Client: A tyrosine sits midway along the target strand that this minibinder pairs with. What surrounds it?

The target is a putative peroxidase from Pseudomonadota: MAVIKDGVDAGGSYVFVQRWEHNLKQLNRMSVHDQEMMIGRTKEANEEIDGDERPETSHLTRVDLKEDGKGLKIVRQSLPYGTASGTHGLYFCAYCARLHNIEQQLLSMFGDTDGKRDAMLRFTKPVTGGYYFAPSLDNLMAL

The starting binder has 68 residues: LRVEYHLRDEYLKDGNPVVVIKIVIISNKGKEYVLIGPIDRGKYRTFEEAERQAREVKEMFEALLSHQ

This is the structural model for those sequences.
Amino acid sequence: MAVIKDGVDAGGSYVFVQRWEHNLKQLNRMSVHDQEMMIGRTKEANEEIDGDERPETSHLTRVDLKEDGKGLKIVRQSLPYGTASGTHGLYFCAYCARLHNIEQQLLSMFGDTDGKRDAMLRFTKPVTGGYYFAPSLDNLMAL
Amino acid sequence: LRVEYHLRDEYLKDGNPVVVIKIVIISNKGKEYVLIGPIDRGKYRTFEEAERQAREVKEMFEALLSHQ
């Protein structure tokens, strides 16, 4: 869950914010099939591609993590951005009661768990971002 | 909706100085939500680095939350 349940930090949450900047020229050179394998979802229907049918570097595989049979869950918000001057990307925000869940997904994406990097890194890069603690998160997500 | 940031020099438990970023999200009704960071395991920022990050985080939250 996104909110810490007990202790001195009850009601709080860990927050990760990251601006991602996309290289759309790089992305547009990829076939539809390669884009689908990169993400792990079909483009037209946005359906998850089965794990045995997608590469280990697909984004969905890199972030769909389990420990002891349980998924490492986070709450996500994101917003595409673009300017007339040509920068495009994604504002990304994640919330979790456990910093571990967020950190493990990023370590997986950057190859720090097994040496294999998320295929999305071929077209996007993290620019500004960091981890924050929100002592009380209760109503922020309902604004 | 308004987002502000504040920077503050503080000291870690080992005595080393750090710059802390406080992000304040203020709803149209005046309720405040606070984020304190960055929480970086072993990293600390100069004032310039902290301010660059704070300005961009403010912009991100203004964009993210204005679409709700």

Consultant: That is target Tyr132, covered by binder Ile23, Leu35, Ile39 and Val57. On either side, target Tyr131 and Phe133 form backbone hydrogen bonds with binder Ile39 and Ile36. The binder's helix lays Met60, Phe61 and Leu64 across the target's sheet, while its Glu56 forms a salt bridge with target Arg19. All structures and outcomes here are computed predictions about the interface, not measurements.

Client: How would the helix changes Q53F and L65F affect engagement?

Consultant: They weaken predicted engagement. Binder Phe65 leans more on target Leu140, but Phe53 cannot make glutamine's hydrogen bond to the backbone of target Gly129. That loss may outweigh the added packing.

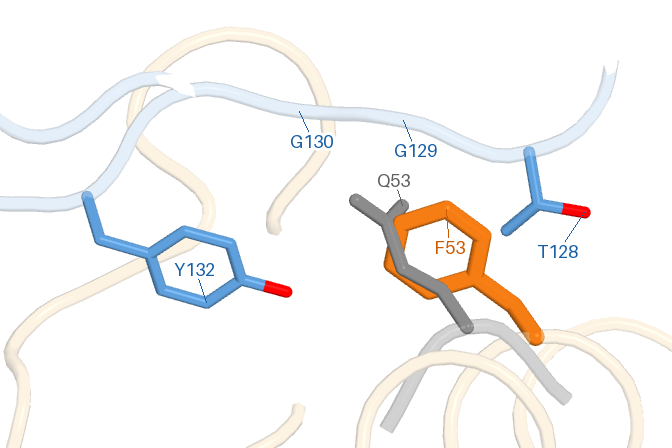
Q53F beside target Thr128, Gly129 and Tyr132, with the old side chain gray, the new one orange and target residues blue. In every panel, a dashed line is a polar contact in that particular model; the text follows the consensus of the predictions, so the two can differ.

Client: Does the variant with I21D and I39V outperform the baseline, our best design so far?

Consultant: No, it is predicted to do far worse, with no reliable placement on the target. Binder Ile21 grazes target Tyr132, and a charge beside that nonpolar cluster may be costly, though this round cannot separate the changes.

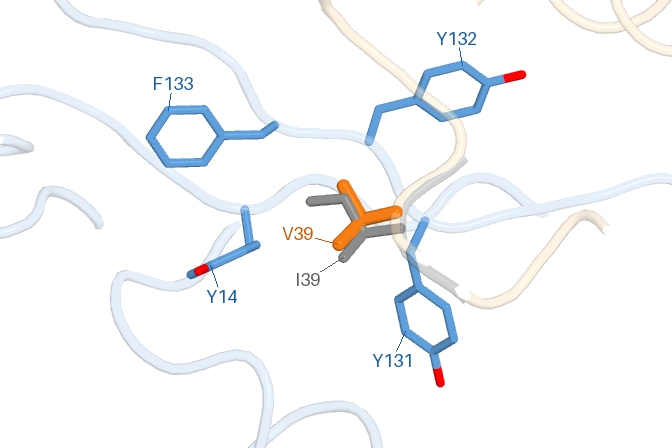
I39V beside target Tyr14, Tyr131, Tyr132 and Phe133.

Client: What happens to binding with L1E, I21V, I36L and L64W?

Consultant: It likely drops sharply. On the binder's helix, Trp64 trades leucine's contacts with target Ser78, Tyr91 and Cys93 for Gln77, perhaps because the ring fits poorly. Binder Glu1 largely releases target Leu143, and binder Leu36 keeps its backbone bond but loses target Pro135.

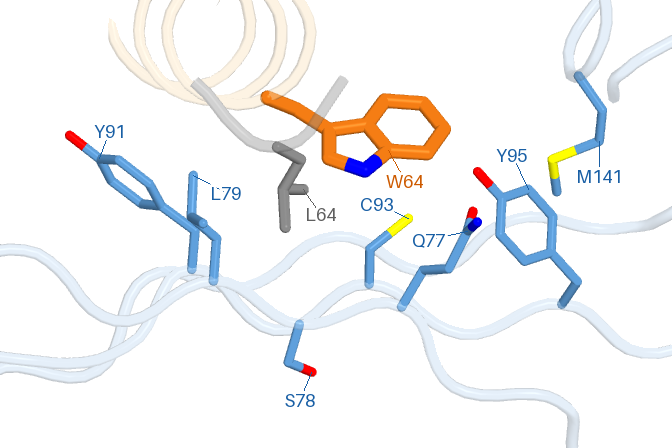
L64W beside target Gln77, Ser78, Tyr91 and Cys93.

Client: How would I36D and M60R affect engagement?

Consultant: They greatly weaken it in the prediction, leaving no dependable pose. In the baseline, binder Ile36 rests on target Pro135, and binder Met60 lies against target Arg19 and Tyr91. Both nonpolar side chains become charged, and the new arginine may repel Arg19.

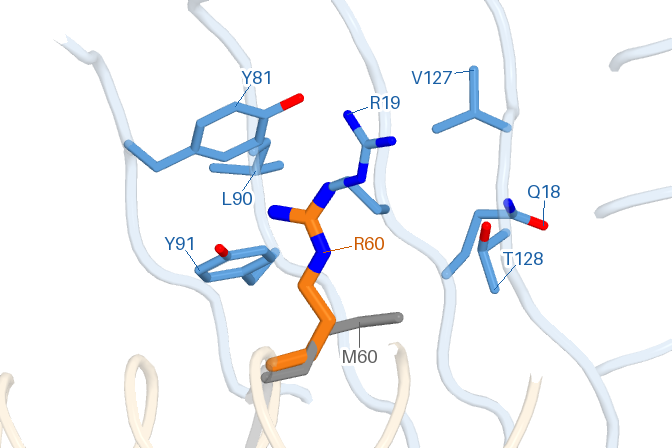
M60R, overlaid on the earlier pose, near target Gln18, Arg19, Tyr91 and Thr128.

Client: Is it fair to say I21Y with I39P beats the baseline?

Consultant: No, predicted binding is far poorer. Binder Tyr21 gains a hydrogen bond to target Tyr132, but Pro39 in the binder's loop makes no lasting contact. Proline lacks a backbone amide hydrogen, which may explain the lost bond to target Tyr131.

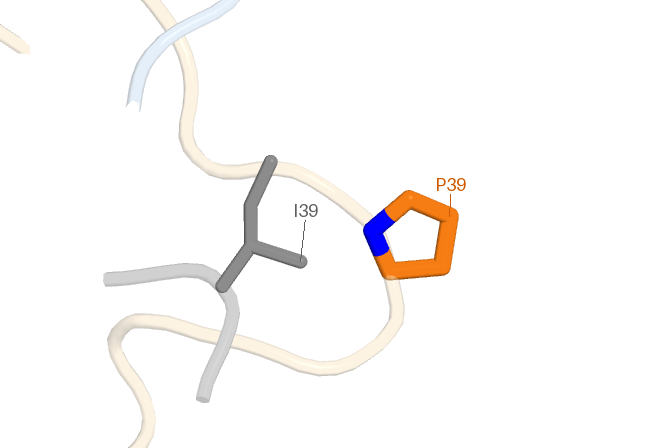
I39P, with the old binder overlaid on the new pose and no target residue near enough to draw.

Client: What happens to binding with I39V and L65Y?

Consultant: It likely goes up, and this becomes the baseline. Where binder Leu65 only brushes target Leu140, Tyr65 packs against target Leu140 and Leu143 and hydrogen-bonds to Gln77 and Tyr95. A ring with a polar tip plausibly suits this mixed patch. Binder Val39 keeps the backbone bond to target Tyr131, which points to I21D as the trouble in the earlier pairing.

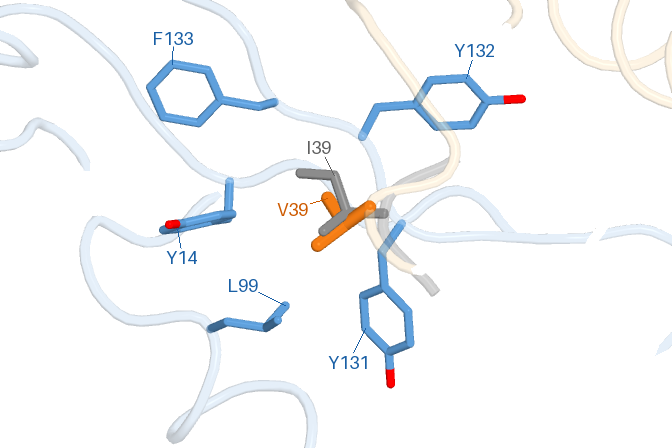
I39V beside target Tyr14, Leu99, Tyr131, Tyr132 and Phe133.

Client: How would Q53E and F61L alter engagement?

Consultant: They are predicted to weaken it severely, and the binder's position becomes uncertain. In the baseline, binder Gln53 hydrogen-bonds to target Gly129 and Tyr132, while binder Phe61 covers target Val17 and Cys93. Leucine may fill that space less well, but neither change is isolated.

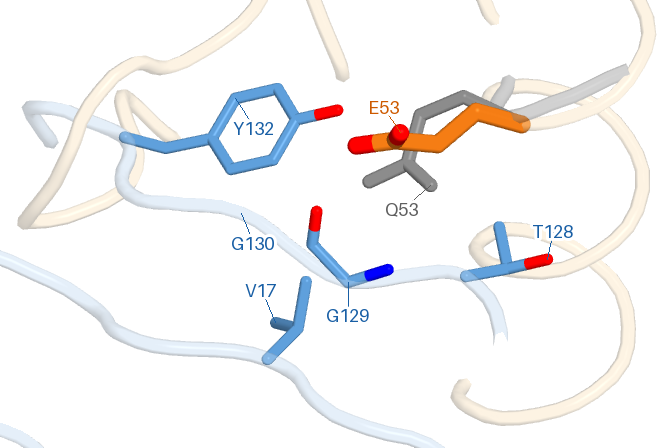
Q53E, overlaid on the earlier pose, near target Thr128, Gly129 and Tyr132.

Client: Does combining Y44R, Q53E, E59I and F61Y outperform the baseline?

Consultant: Yes, it is predicted to, and all four carry forward. Binder Tyr61 keeps the ring against target Val17 and Cys93 and hydrogen-bonds to Tyr95. Binder Tyr65 gives up that partner and bonds to the backbone of target Leu140. Binder Glu53 retains the bond to target Tyr132, binder Ile59 loses the one to target Tyr91, and binder Arg44 has no stable contact. The rearranged tyrosine bonds may explain the gain, though the changes come together.

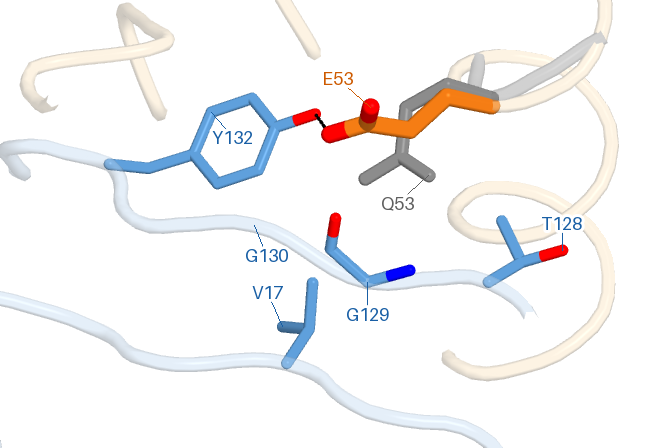
Q53E beside target Val17, Thr128, Gly129 and Tyr132.

Client: What happens to binding with R45H and E53T?

Consultant: It likely goes down. Binder Thr53 still touches target Thr128 but loses the hydrogen bond to Tyr132, probably for lack of reach. In the binder's loop, His45 also loses arginine's faint contact with target Gly129 and Gly130.

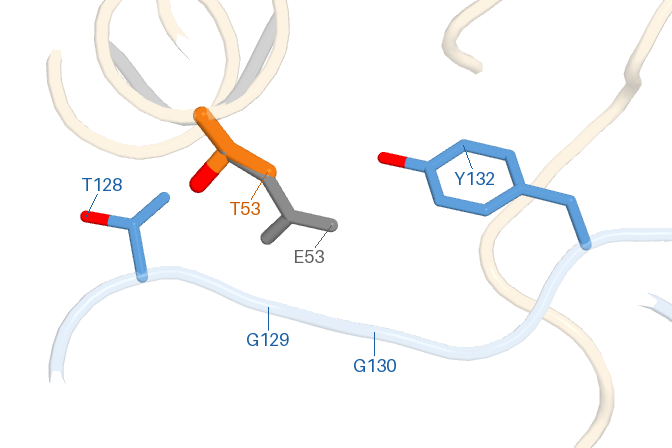
E53T beside target Thr128, Gly129, Gly130 and Tyr132.

Client: How would V34I, G37W, A63I and L64Q affect engagement?

Consultant: Modelled engagement is much weaker, with no trustworthy pose. Binder Gly37 lies in the pairing strand near target Tyr131 and Tyr132, where tryptophan may not fit. The helix changes could also disturb packing against target Tyr91 and Ser78.

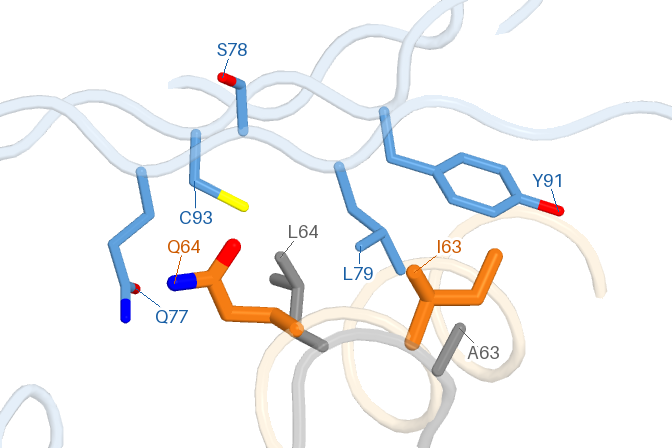
L64Q and A63I, overlaid on the earlier pose, near target Ser78, Leu79 and Tyr91.

Client: Would I25Q, S27D, E56I and L64H together beat the baseline?

Consultant: No, they fall far short in the prediction, and no clear pose emerges. Isoleucine cannot keep binder Glu56's salt bridge to target Arg19 or its hydrogen bond to Thr128. Binder Gln25 and Asp27 also bring more polar groups toward target Leu140 and Leu143. Any of these could contribute.

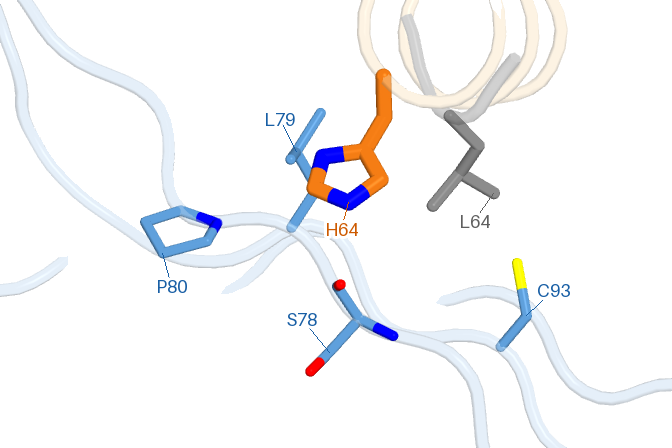
L64H, overlaid on the earlier pose, near target Ser78, Leu79, Pro80 and Cys93.

Client: What happens to binding with L35W and I36M, in the pairing strand?

Consultant: It likely falls steeply. Binder Trp35 keeps target Tyr132 and Ala134 and reaches Val15 and Val17, while binder Met36 preserves the backbone bond. But binder Tyr61 loses target Val17, and binder Lys31 loses its salt bridge to target Asp138. The large ring may gain contacts by crowding its neighbours.

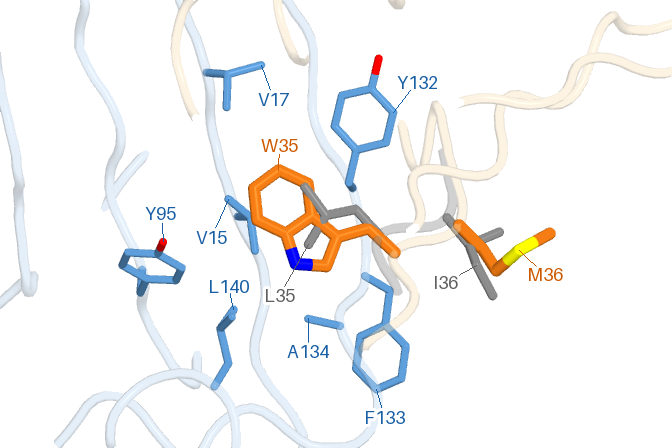
L35W and I36M beside target Val15, Val17, Tyr132, Phe133 and Ala134.

Client: How would I36Q, G42A, Y61L and L64I affect engagement?

Consultant: They leave predicted engagement about the same, so the baseline stays. Binder Leu61 keeps target Val17 but loses Cys93 and Tyr95. Possibly in compensation, binder Gln36 lies against target Phe133 and Pro135, and binder Ile64 meets target Gln77 and Tyr91. Binder Glu53 and Leu61 coexist here, so their earlier poor showing seems to depend on context.

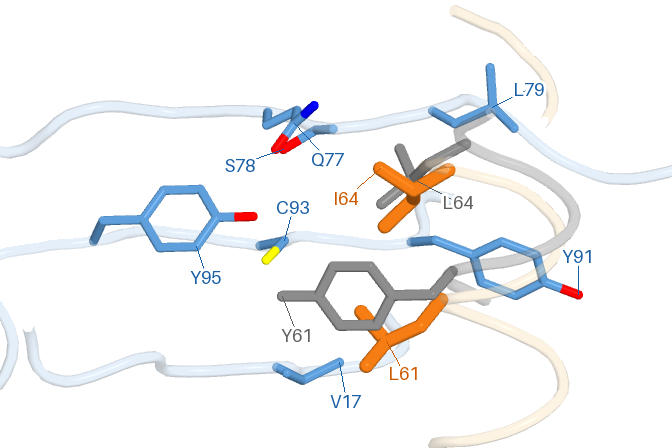
Y61L and L64I beside target Val17, Gln77, Tyr91, Cys93 and Tyr95.

Client: Does I25T with V57L outperform the baseline?

Consultant: No, it is expected to bind far less well and cannot be placed reliably. Threonine offers target Leu140 less nonpolar surface than binder Ile25 does. Binder Val57 only skims target Val17 and Tyr132, so its contacts say little about leucine's effect.

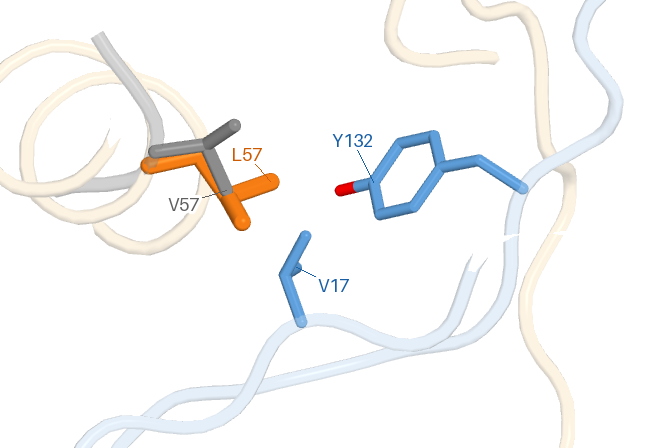
V57L, overlaid on the earlier pose, near target Val17 and Tyr132.

Client: What happens to binding with I23D and Q68E?

Consultant: It likely drops a long way, again without a credible pose. Binder Ile23 sits on a strand near target Tyr132, and binder Gln68 rests on target Leu143. Both changes put negative charge in largely nonpolar surroundings, where shedding water is probably expensive.

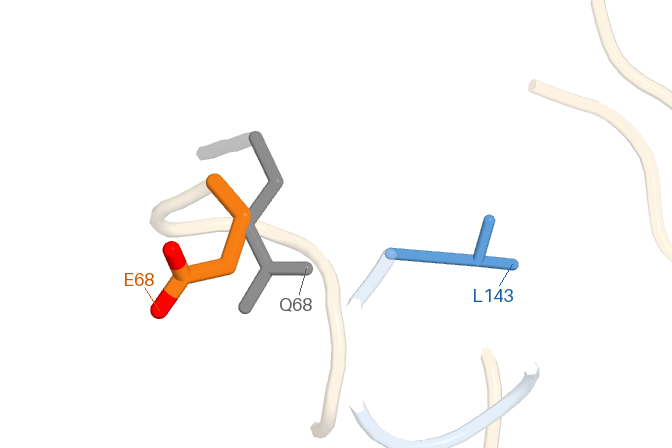
Q68E, overlaid on the earlier pose, near target Leu143.

Client: How would I23M, V34S, D40T and E53D alter engagement?

Consultant: They weaken it in the model. Binder Asp53 keeps the charge but loses the bond to target Tyr132, suggesting, as threonine does, that length matters. Binder Thr40 also loses aspartate's contact with target Tyr131, while binder positions 23 and 34 remain marginal.

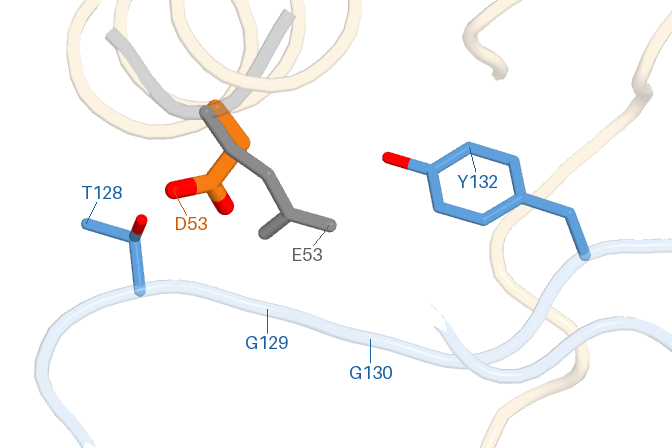
E53D beside target Thr128, Gly129, Gly130 and Tyr132.

Client: Is I23L with L64I an improvement on the baseline?

Consultant: No, it is predicted to underperform. Binder Leu23 settles against target Tyr132, and binder Ile64 swaps target Ser78 for Tyr91 and Cys93. Elsewhere, the salt bridge to target Asp138 and packing against target Leu137 disappear. Those also vanish in the round that ties, so the contacts don't clearly explain this.

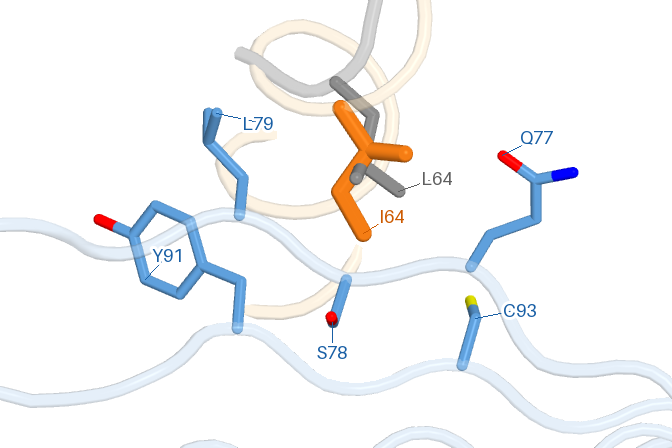
L64I beside target Ser78, Tyr91 and Cys93.

Client: What happens to binding with V34L, E56D, M60F and Y61Q?

Consultant: It likely goes far down. Binder Asp56 keeps the salt bridge to target Arg19, and binder Phe60 shifts from target Gln18 and Arg19 toward Leu79 and Phe92. Binder Gln61 holds none of tyrosine's contacts with target Val17, Cys93 and Tyr95, a plausible but unisolated cause.

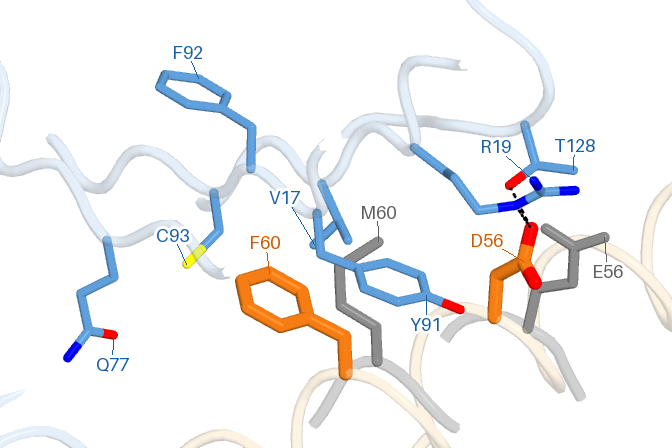
M60F and E56D beside target Val17, Arg19, Tyr91, Phe92 and Thr128.

Client: Which design comes out best overall?

Consultant: The one from round eight, carrying I39V, Y44R, Q53E, E59I, F61Y and L65Y. It is predicted to bind far better than the starting design.

Its sequence is: LRVEYHLRDEYLKDGNPVVVIKIVIISNKGKEYVLIGPVDRGKRRTFEEAEREAREVKIMYEALYSHQ

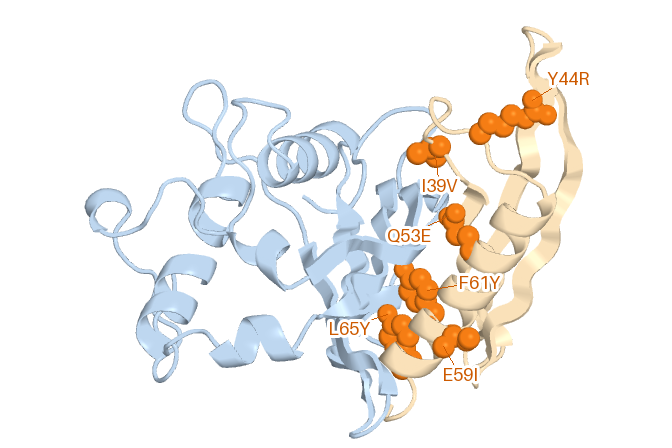
The whole final complex, with the target pale blue, the binder pale orange and side chains that differ from the start as orange spheres.

Client: So what does this target want from a binder?

Consultant: The predictions favor backbone pairing from binder positions 36 and 39 to target Phe133 and Tyr131, with medium-sized nonpolar side chains, such as binder Leu35 and Val39, around target Tyr132. Nearby, binder Ile25 and Tyr33 cover target Leu140, and binder Lys31 pairs with target Asp138.

On the binder's helix, they favor glutamate or glutamine at 53 to reach target Tyr132, an acid at 56 for target Arg19, and methionine at 60 across the sheet. Tyrosines at binder positions 61 and 65 combine packing with hydrogen bonds to target Tyr95, Gln77 and the Leu140 backbone, although leucine at 61 can serve in some contexts.

They disfavor aspartate at binder positions 21, 23 and 36, polar residues at 25, proline at 39, short side chains at 53, arginine at 60, and tryptophan at 35, 37 or 64. Each appears alongside other changes, so these cautions are inferences.